Fitting a Minibinder to Bacterial Ribonuclease H

This site on bacterial ribonuclease H poses a mixed chemical problem. Its loops and helices present asparagines, which need hydrogen-bond partners when buried, beside nonpolar tryptophan, proline and leucine and positively charged arginine and lysine. A 92-residue minibinder must complement this patchwork. The structures and binding effects described here, however plausible, are computed rather than measured.

Target sequence: MVRGCFDGASRGNPGEACAGAFLEDQDGKVLWECSQYLGVRTNNEAEYEALLRLLEEARRRGVAELEVCGDSRLVVCQVNRQWKINLPHLRELASRAWELMEGMKVTLRWVPREQNARADALSNRALDERKRG

Starting binder: DEEFIKIFNEFQEIVKKEFPDVNYNLDFYLPYRIIYAGFEVKDEKTLERAIDLYKRMYKFLKGKGILLISPIEGEEWEKKFDKIVKEFKKSQ

Backbone model:
């Protein structure tokens, strides 16, 4: 089973934002990583964009079954249809996620921030590199 | 829309100061000038604090934007919040 984690980071809300994500196989071998600057976004937008990039890559690879973890309770609960989505732009992002999940069995779970360190490092890497540039 | 973003940033500071012990999620939507705050409500005291914030910000934001405050979990908390806010708006 392929497994992945995502994290969105921003410096301010809204602020300079980046997406971090990765995929790994069942043995923990990293299959793919993403560290991408997003421009100025809200915290929630950054989290959603990180999830979308993970789902896009899993779909491109033909992954049939995927376990996904993230530390955004809002994104996890909204995509799992446990919370209603009040903001139109988040509704659009969730719809894109649902579309990408079609034909793929996705288990999306929340984890505490401390258990999402790799994705967090990827999101912060792009922000740190941009500021130093 | 720099004015709206400044208002949102000010709102964020108010929430950070007044709700240091509560998990919350803050967001906005520029096309409709919506400011959103979701609060993890676990008791009546936190609900009352969220209602108080709503009432204070409602008047401040009139003509400048729309305020949405919602309990993140708990349909019963959401119903209580909505009922009280609806009555408040009628009295305005």
């Amino acid at each position: 089973m392929v497994r992945g984690c995502f994290d969105g980071a921003s410096r301010g809300n809204p602020g300079e934002a980046c997406a971090g994500a990765f995929l790994e196989d069942q043995d923990g071998k990293v299959l793919w990583e993403c560290s991408q600057y997003l421009g100025v976004r809200t915290n929630n937008e950054a989290e959603y964009e990180a999830l979308l990039r993970l789902l896009e890559e899993a779909r491109r690879r033909g992954v049939a079954e995927l376990e996904v973890c993230g530390d955004s309770r809002l994104v996890v609960c909204q995509v799992n249809r446990q919370w209603k989505i009040n903001l139109p732009h988040l509704r659009e992002l969730a719809s894109r996620a649902w579309e990408l999940m079609e034909g793929m069995k996705v288990t999306l779970r929340w984890v505490p921030r401390e258990q999402n360190a790799r994705a967090d490092a990827l999101s912060n890497r792009a922000l740190d590199e941009r500021k130093r540039g | 829309d720099e004015e709206f973003i400044k208002i949102f940033n000010e709102f964020q500071e108010i929430v950070k100061k007044e709700f240091p012990d509560v998990n919350y999620n803050l967001d906005f939507y520029l096309p409709y000038r919506i400011i959103y705050a979701g609060f993890e409500v676990k008791d009546e005291k936190t609900l009352e604090r969220a209602i108080d914030l709503y009432k204070r910000m409602y008047k401040f934001l009139k003509g400048k934007g729309i305020l949405l405050i919602s309990p993140i979990e708990g349909e019963e908390w959401e119903k209580k919040f909505d009922k009280i806010v609806k009555e408040f708006k009628k009295s305005q």

Residues belong to the binder unless assigned to the target. Initially, the first helix rests against target Asn13 and Pro14, and the first strand hydrogen-bonds to target Asn13 and Asn44. The second and third strands cover target Trp83, Asn86 and Leu87, while the third helix reaches target Lys84. Each mutant is made from and compared with the running best, at first the starting binder.

1. For p.Ile5Thr with p.Tyr36Leu, predicted binding moves sharply downward. Ile5 in the first helix lies against target Pro14, and Tyr36 in the second strand against target Asn86 and Leu87. The mutant cannot be placed reliably, but its smaller side chains plausibly cover less of these surfaces.

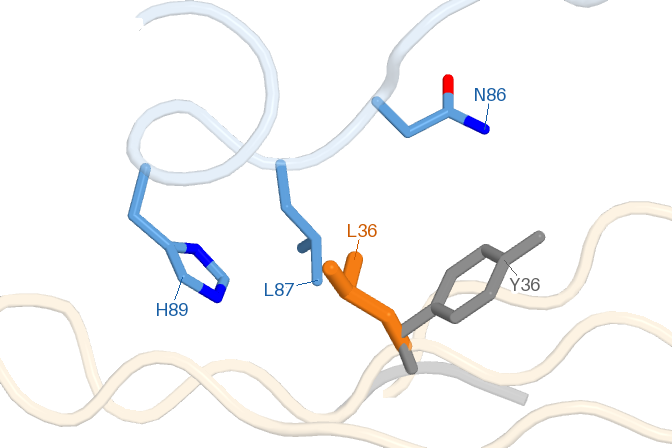
The change p.Tyr36Leu is overlaid on the earlier pose, with the old side chain gray, the new one orange, and target Asn86, Leu87 and His89 blue. In every panel, a dashed line is a polar contact in that particular model; the text counts only contacts that most of the models share.

2. The first strand receives p.Asp27Asn and p.Tyr29Gln, and the outcome is a large decline in predicted binding. In the running best, Asp27 hydrogen-bonds to target Asn44, and Tyr29 meets target Pro88 and His89. No dependable pose emerges; losing the charge, the aromatic ring or both may be responsible.

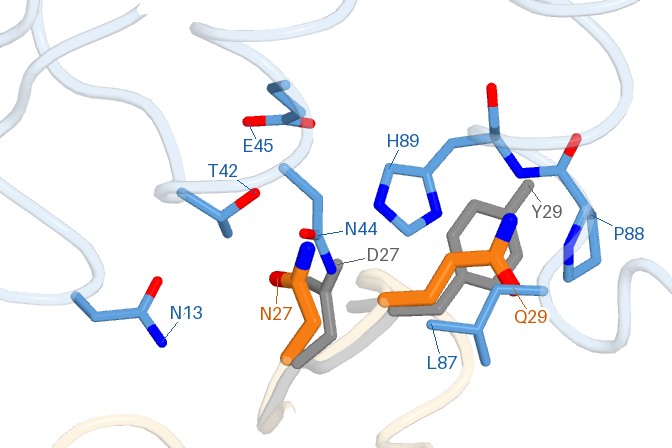
The changes p.Asp27Asn and p.Tyr29Gln are overlaid on the earlier pose near target Asn44, Pro88 and His89.

3. If p.Gly38Ile and p.Ile72Ala are made, the binder is predicted to bind about equally well. Ile38 gives the second strand a contact with target Trp83. Ala72 in the third strand still touches that ring and adds a backbone hydrogen bond to target Lys84. Tyr29 and Glu73 lose their packing, perhaps offsetting these gains, and the mutant is set aside.

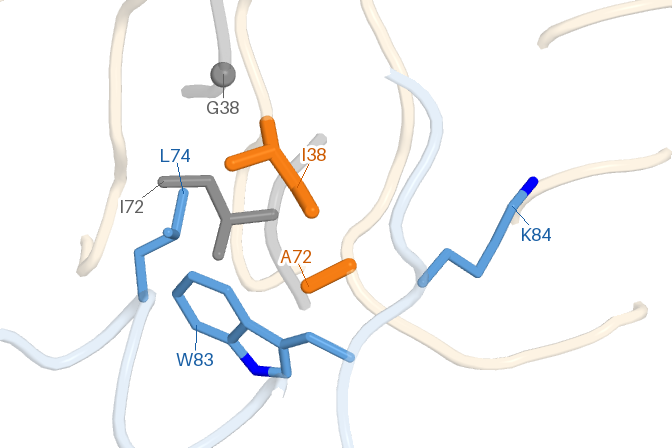
The changes p.Ile72Ala and p.Gly38Ile appear with target Leu74, Trp83 and Lys84.

4. Owing to p.Glu73Asp and p.Glu78Leu, the modelled complex weakens. Loop residue Glu73 originally touches target Trp83, and Glu78 in the third helix forms a salt bridge with target Lys84. The new pose is uncertain, but aspartate's shorter reach and leucine's lack of charge are both possible causes.

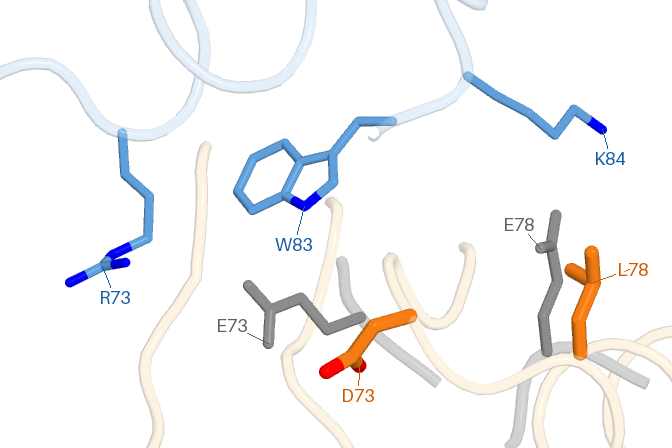
The changes p.Glu73Asp and p.Glu78Leu appear with target Arg73, Trp83 and Lys84.

5. For p.Tyr29Ala with p.Ser70Tyr, the prediction is far worse binding. Alanine removes the ring that meets target Pro88 and His89, while tyrosine adds bulk where third-strand Ser70 only grazes target Asn86. Without a reliable pose, lost packing and crowding cannot be told apart.

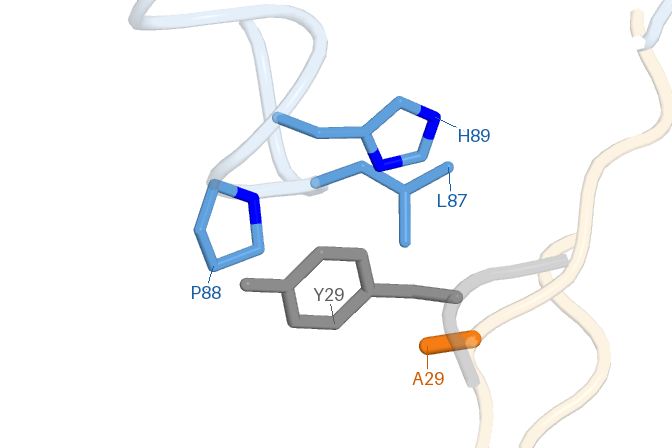
The change p.Tyr29Ala appears with target Leu87, Pro88 and His89.

6. Together, p.Phe8Tyr and p.Gln12Val are expected to lower affinity. In the first helix, Phe8 rests on target Asn13 and Gln12 brushes it. The mutant's placement is unresolved; the added hydroxyl may fit poorly, or the branched valine may strain the helix.

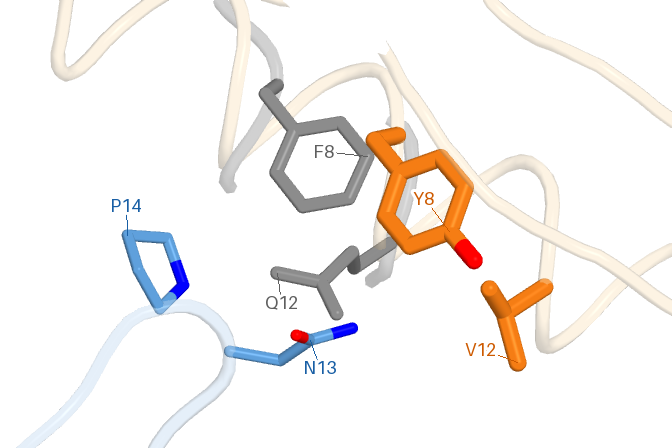
The changes p.Phe8Tyr and p.Gln12Val appear with target Asn13 and Pro14.

7. For p.Asn9Gln with p.Ile72Ala, predicted binding moves sharply upward. Asn9 in the first helix scarcely reaches target Asn13, whereas glutamine, one methylene longer, hydrogen-bonds to its backbone. Ala72 stays against target Trp83, although Ile5 and Glu73 lose their packing. Longer polar reach and reduced bulk may both help, and the pair enters the running best.

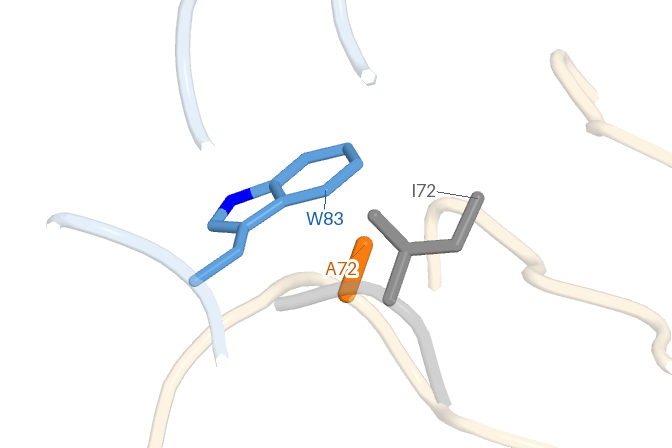
The change p.Ile72Ala appears with target Trp83.

8. The binder receives p.Gln9Lys and p.Phe28Ile, and predicted binding is essentially unchanged. Lys9 bonds to the backbone of target Pro14 instead of Asn13. First-strand Phe28 covers target Pro14 and Thr42, whereas isoleucine only skims target Thr42 and His89. Gln12 loses a hydrogen bond to target Asn13, but Ile5 regains target Pro14, possibly compensating. Neither change is kept.

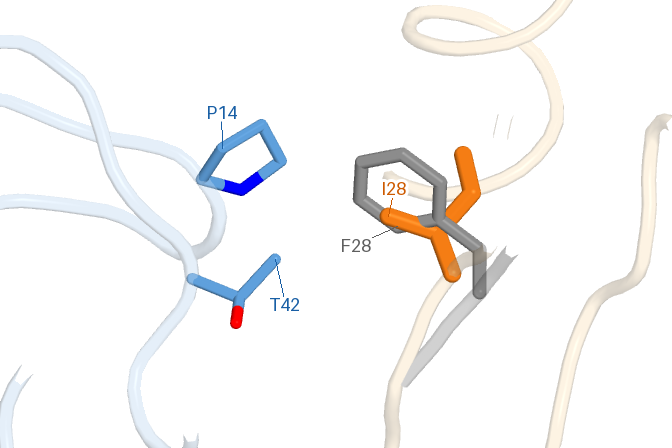
The change p.Phe28Ile appears with target Pro14 and Thr42.

9. If p.Tyr36Glu and p.Glu78Gln are made, the binder is predicted to bind far worse. A carboxylate replaces the ring against nonpolar target Leu87, and a neutral amide replaces the charged partner of target Lys84. Either could be costly, though no trustworthy pose shows how.

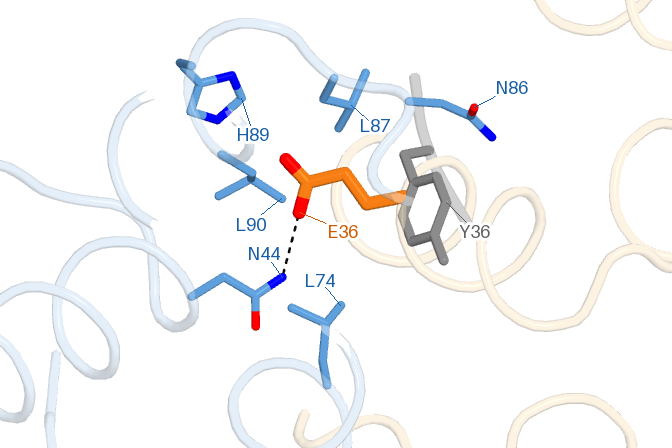
The change p.Tyr36Glu appears with target Leu74, Asn86, Leu87 and Leu90.

10. Owing to p.Gln9Lys and p.Phe28Leu, the modelled complex weakens. Lys9 makes only glancing contact, Leu28 keeps target Pro14 but not Thr42, and Gln12 loses a hydrogen bond to target Asn13. Ile5, Asp27 and Glu73 gain contacts nonetheless. Mutant 8 differs only at position 28, so leucine suits this background less than isoleucine, for reasons the contacts leave unclear.

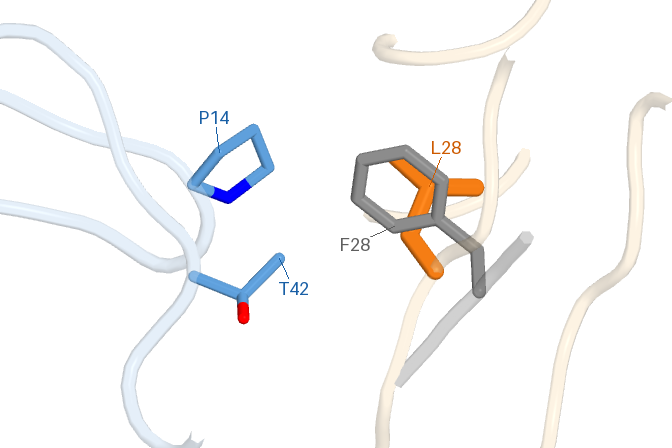
The change p.Phe28Leu appears with target Pro14 and Thr42.

11. For p.Gln12Ser with p.Leu26Ser, the prediction is worse binding. In the running best, both Gln12 and the backbone of first-strand Leu26 hydrogen-bond to target Asn13. Ser12 makes no lasting contact, and Ser26 merely grazes target Asn44. Releasing target Asn13 appears to outweigh new bonds from Ser70 and Ala72 to target Lys84.

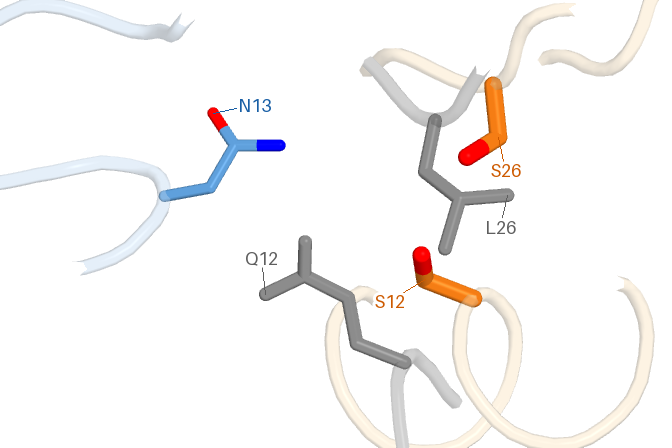
The changes p.Leu26Ser and p.Gln12Ser appear with target Asn13.

12. Together, p.Leu26Ala and p.Asp27Leu are expected to lower affinity greatly. A leucine side chain cannot reproduce the hydrogen bond from Asp27 to target Asn44, and Ala26 may give less support to the backbone that meets target Asn13. Both explanations are tentative, since the mutant has no well-defined pose.

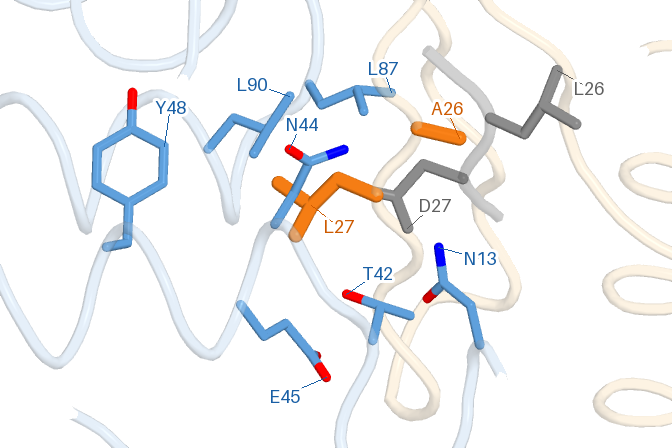
The changes p.Asp27Leu and p.Leu26Ala appear with target Asn13, Asn44 and Leu87.

13. For p.Gln9Tyr with p.Leu68Val, predicted binding stays about level. Tyr9 trades the bond to target Asn13 for packing against target Pro14 and a hydrogen bond to its backbone. Third-strand Val68 touches target Asn86 as leucine does. Added contacts from Asp27 and Tyr32 bring no clear benefit, and the running best stands.

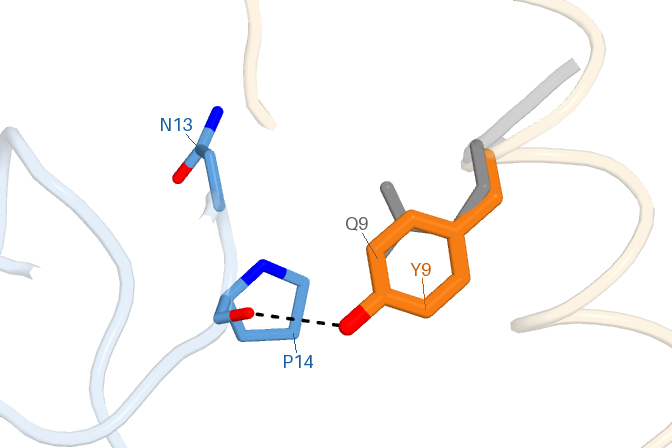
The change p.Gln9Tyr appears with target Asn13 and Pro14.

14. The binder receives p.Gly38Ile and p.Pro71Val, and the outcome is an improvement in predicted binding. Ile38 lays a nonpolar side chain against target Trp83, where glycine offers none. Third-strand position 71 has no steady target contact before or after. Tyr36 and Ser70 gain hydrogen bonds to target Asn86, and Glu73 pairs with target Arg73, while Asp27 and Leu68 lose some packing. Because Ile38 also occurs in the neutral mutant 3, Val71 or the background may matter. Both changes are carried forward.

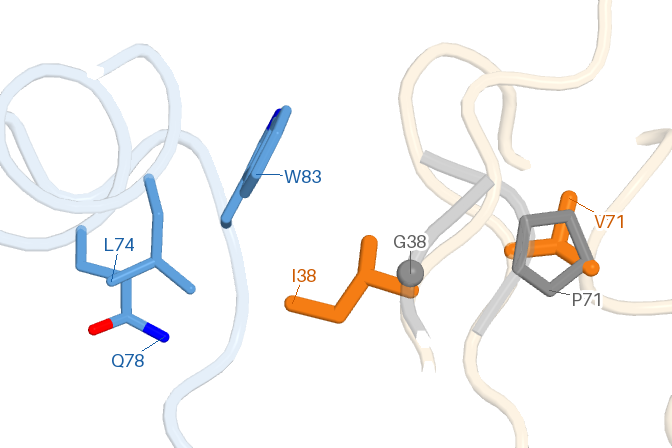
The changes p.Gly38Ile and p.Pro71Val appear with target Leu74, Gln78 and Trp83.

15. If p.Gln9Val and p.Tyr29Glu are made, the binder is predicted to bind far worse. Val9 loses the bond to target Asn13. Glu29 exchanges packing against target Pro88 and His89 for hydrogen bonds to target Asn44 and His89, which may not repay the cost of stripping water from a charge. Leu68 regains target Asn86, but Tyr36 loses its hydrogen bond and Glu73 its salt bridge.

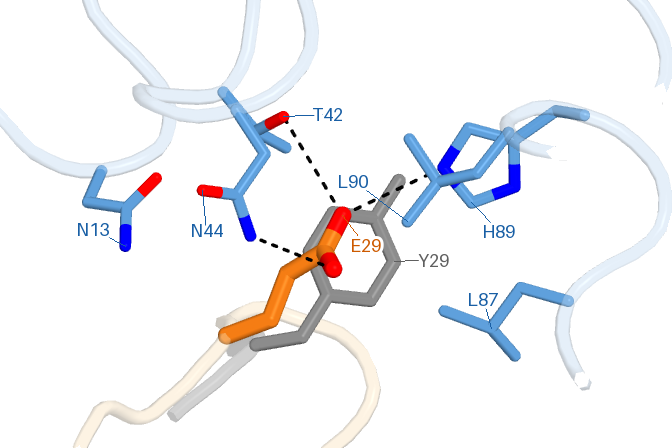
The change p.Tyr29Glu appears near target Asn44, Leu87 and His89, with the old binder overlaid on the new pose.

16. Owing to p.Leu53Phe and p.Ser70Asn, the modelled complex strengthens. Asn70 hydrogen-bonds to target Asn86 as serine does, and Leu68 replaces Tyr36 against that residue. Position 53 in the second helix has no steady target contact in either form, so phenylalanine may act through the binder's fold. The contacts do not clearly explain the gain. Both changes join the running best.

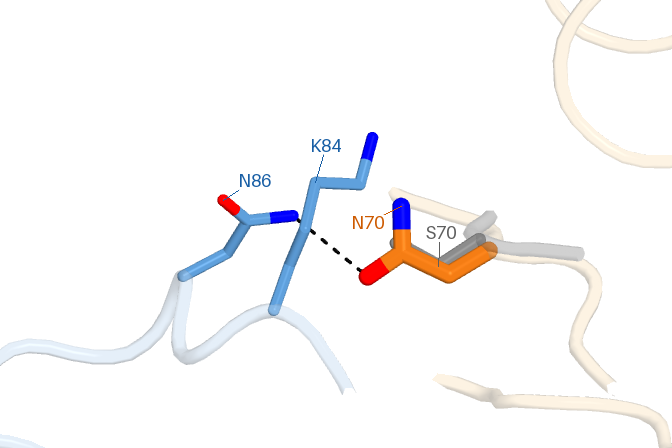
The change p.Ser70Asn appears with target Lys84 and Asn86.

17. Together, p.Gln9Asn and p.Phe28Tyr are expected to leave affinity about the same. Tyr28 preserves the aromatic packing against target Pro14 and Thr42, while Asn9 gives up the hydrogen bond to target Asn13. This cautions against crediting that bond alone for mutant 7. Neither change is kept.

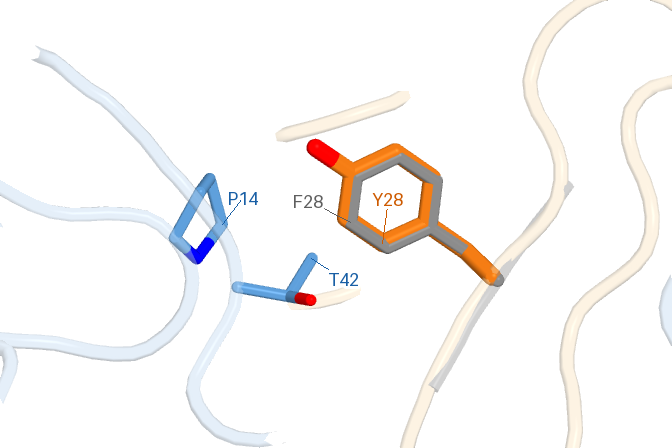
The change p.Phe28Tyr appears with target Pro14 and Thr42.

The overall best is mutant 16, which carries p.Asn9Gln, p.Gly38Ile, p.Leu53Phe, p.Ser70Asn, p.Pro71Val and p.Ile72Ala. Its interface is modelled with confidence, and it is predicted to bind far better than the starting binder.

Final binder: DEEFIKIFQEFQEIVKKEFPDVNYNLDFYLPYRIIYAIFEVKDEKTLERAIDFYKRMYKFLKGKGILLINVAEGEEWEKKFDKIVKEFKKSQ

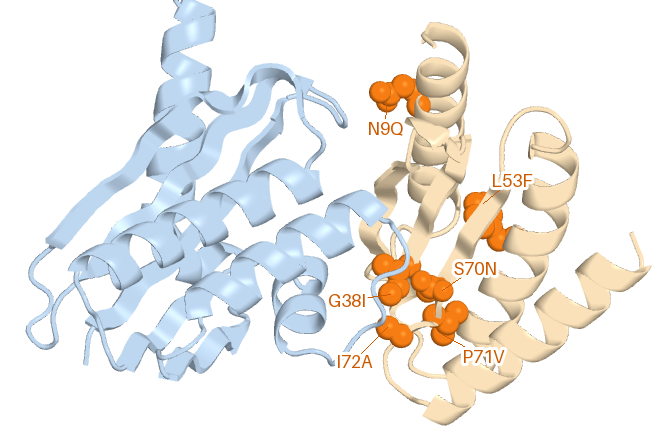
The final complex shows the target in pale blue and the binder in pale orange, with side chains that differ from the start as orange spheres.

The predictions favor a binder that gives the target's asparagines polar partners: Gln9, Gln12 and the Leu26 backbone for target Asn13, Asn25 and Asp27 for target Asn44, and Asn70 for target Asn86. Around these, they favor aromatic packing, with Phe8 and Phe28 at target Pro14, Tyr29 at target Pro88 and His89, and Tyr36 at target Leu87. Nonpolar Ile38 and Ala72 meet target Trp83. Acidic side chains complete the interface, Glu40 and Glu73 pairing with target Arg73, and Glu78 and Asp82 with target Lys84.

Position 9 appears to accept several side chains capable of hydrogen bonding, and position 28 tolerates tyrosine or isoleucine, though leucine fares worse. Because the changes come in pairs, most individual effects remain inferences. With that caution, the predictions argue against removing the rings at positions 29 and 36, neutralizing Asp27 or Glu78, and shortening Gln12 or Leu26.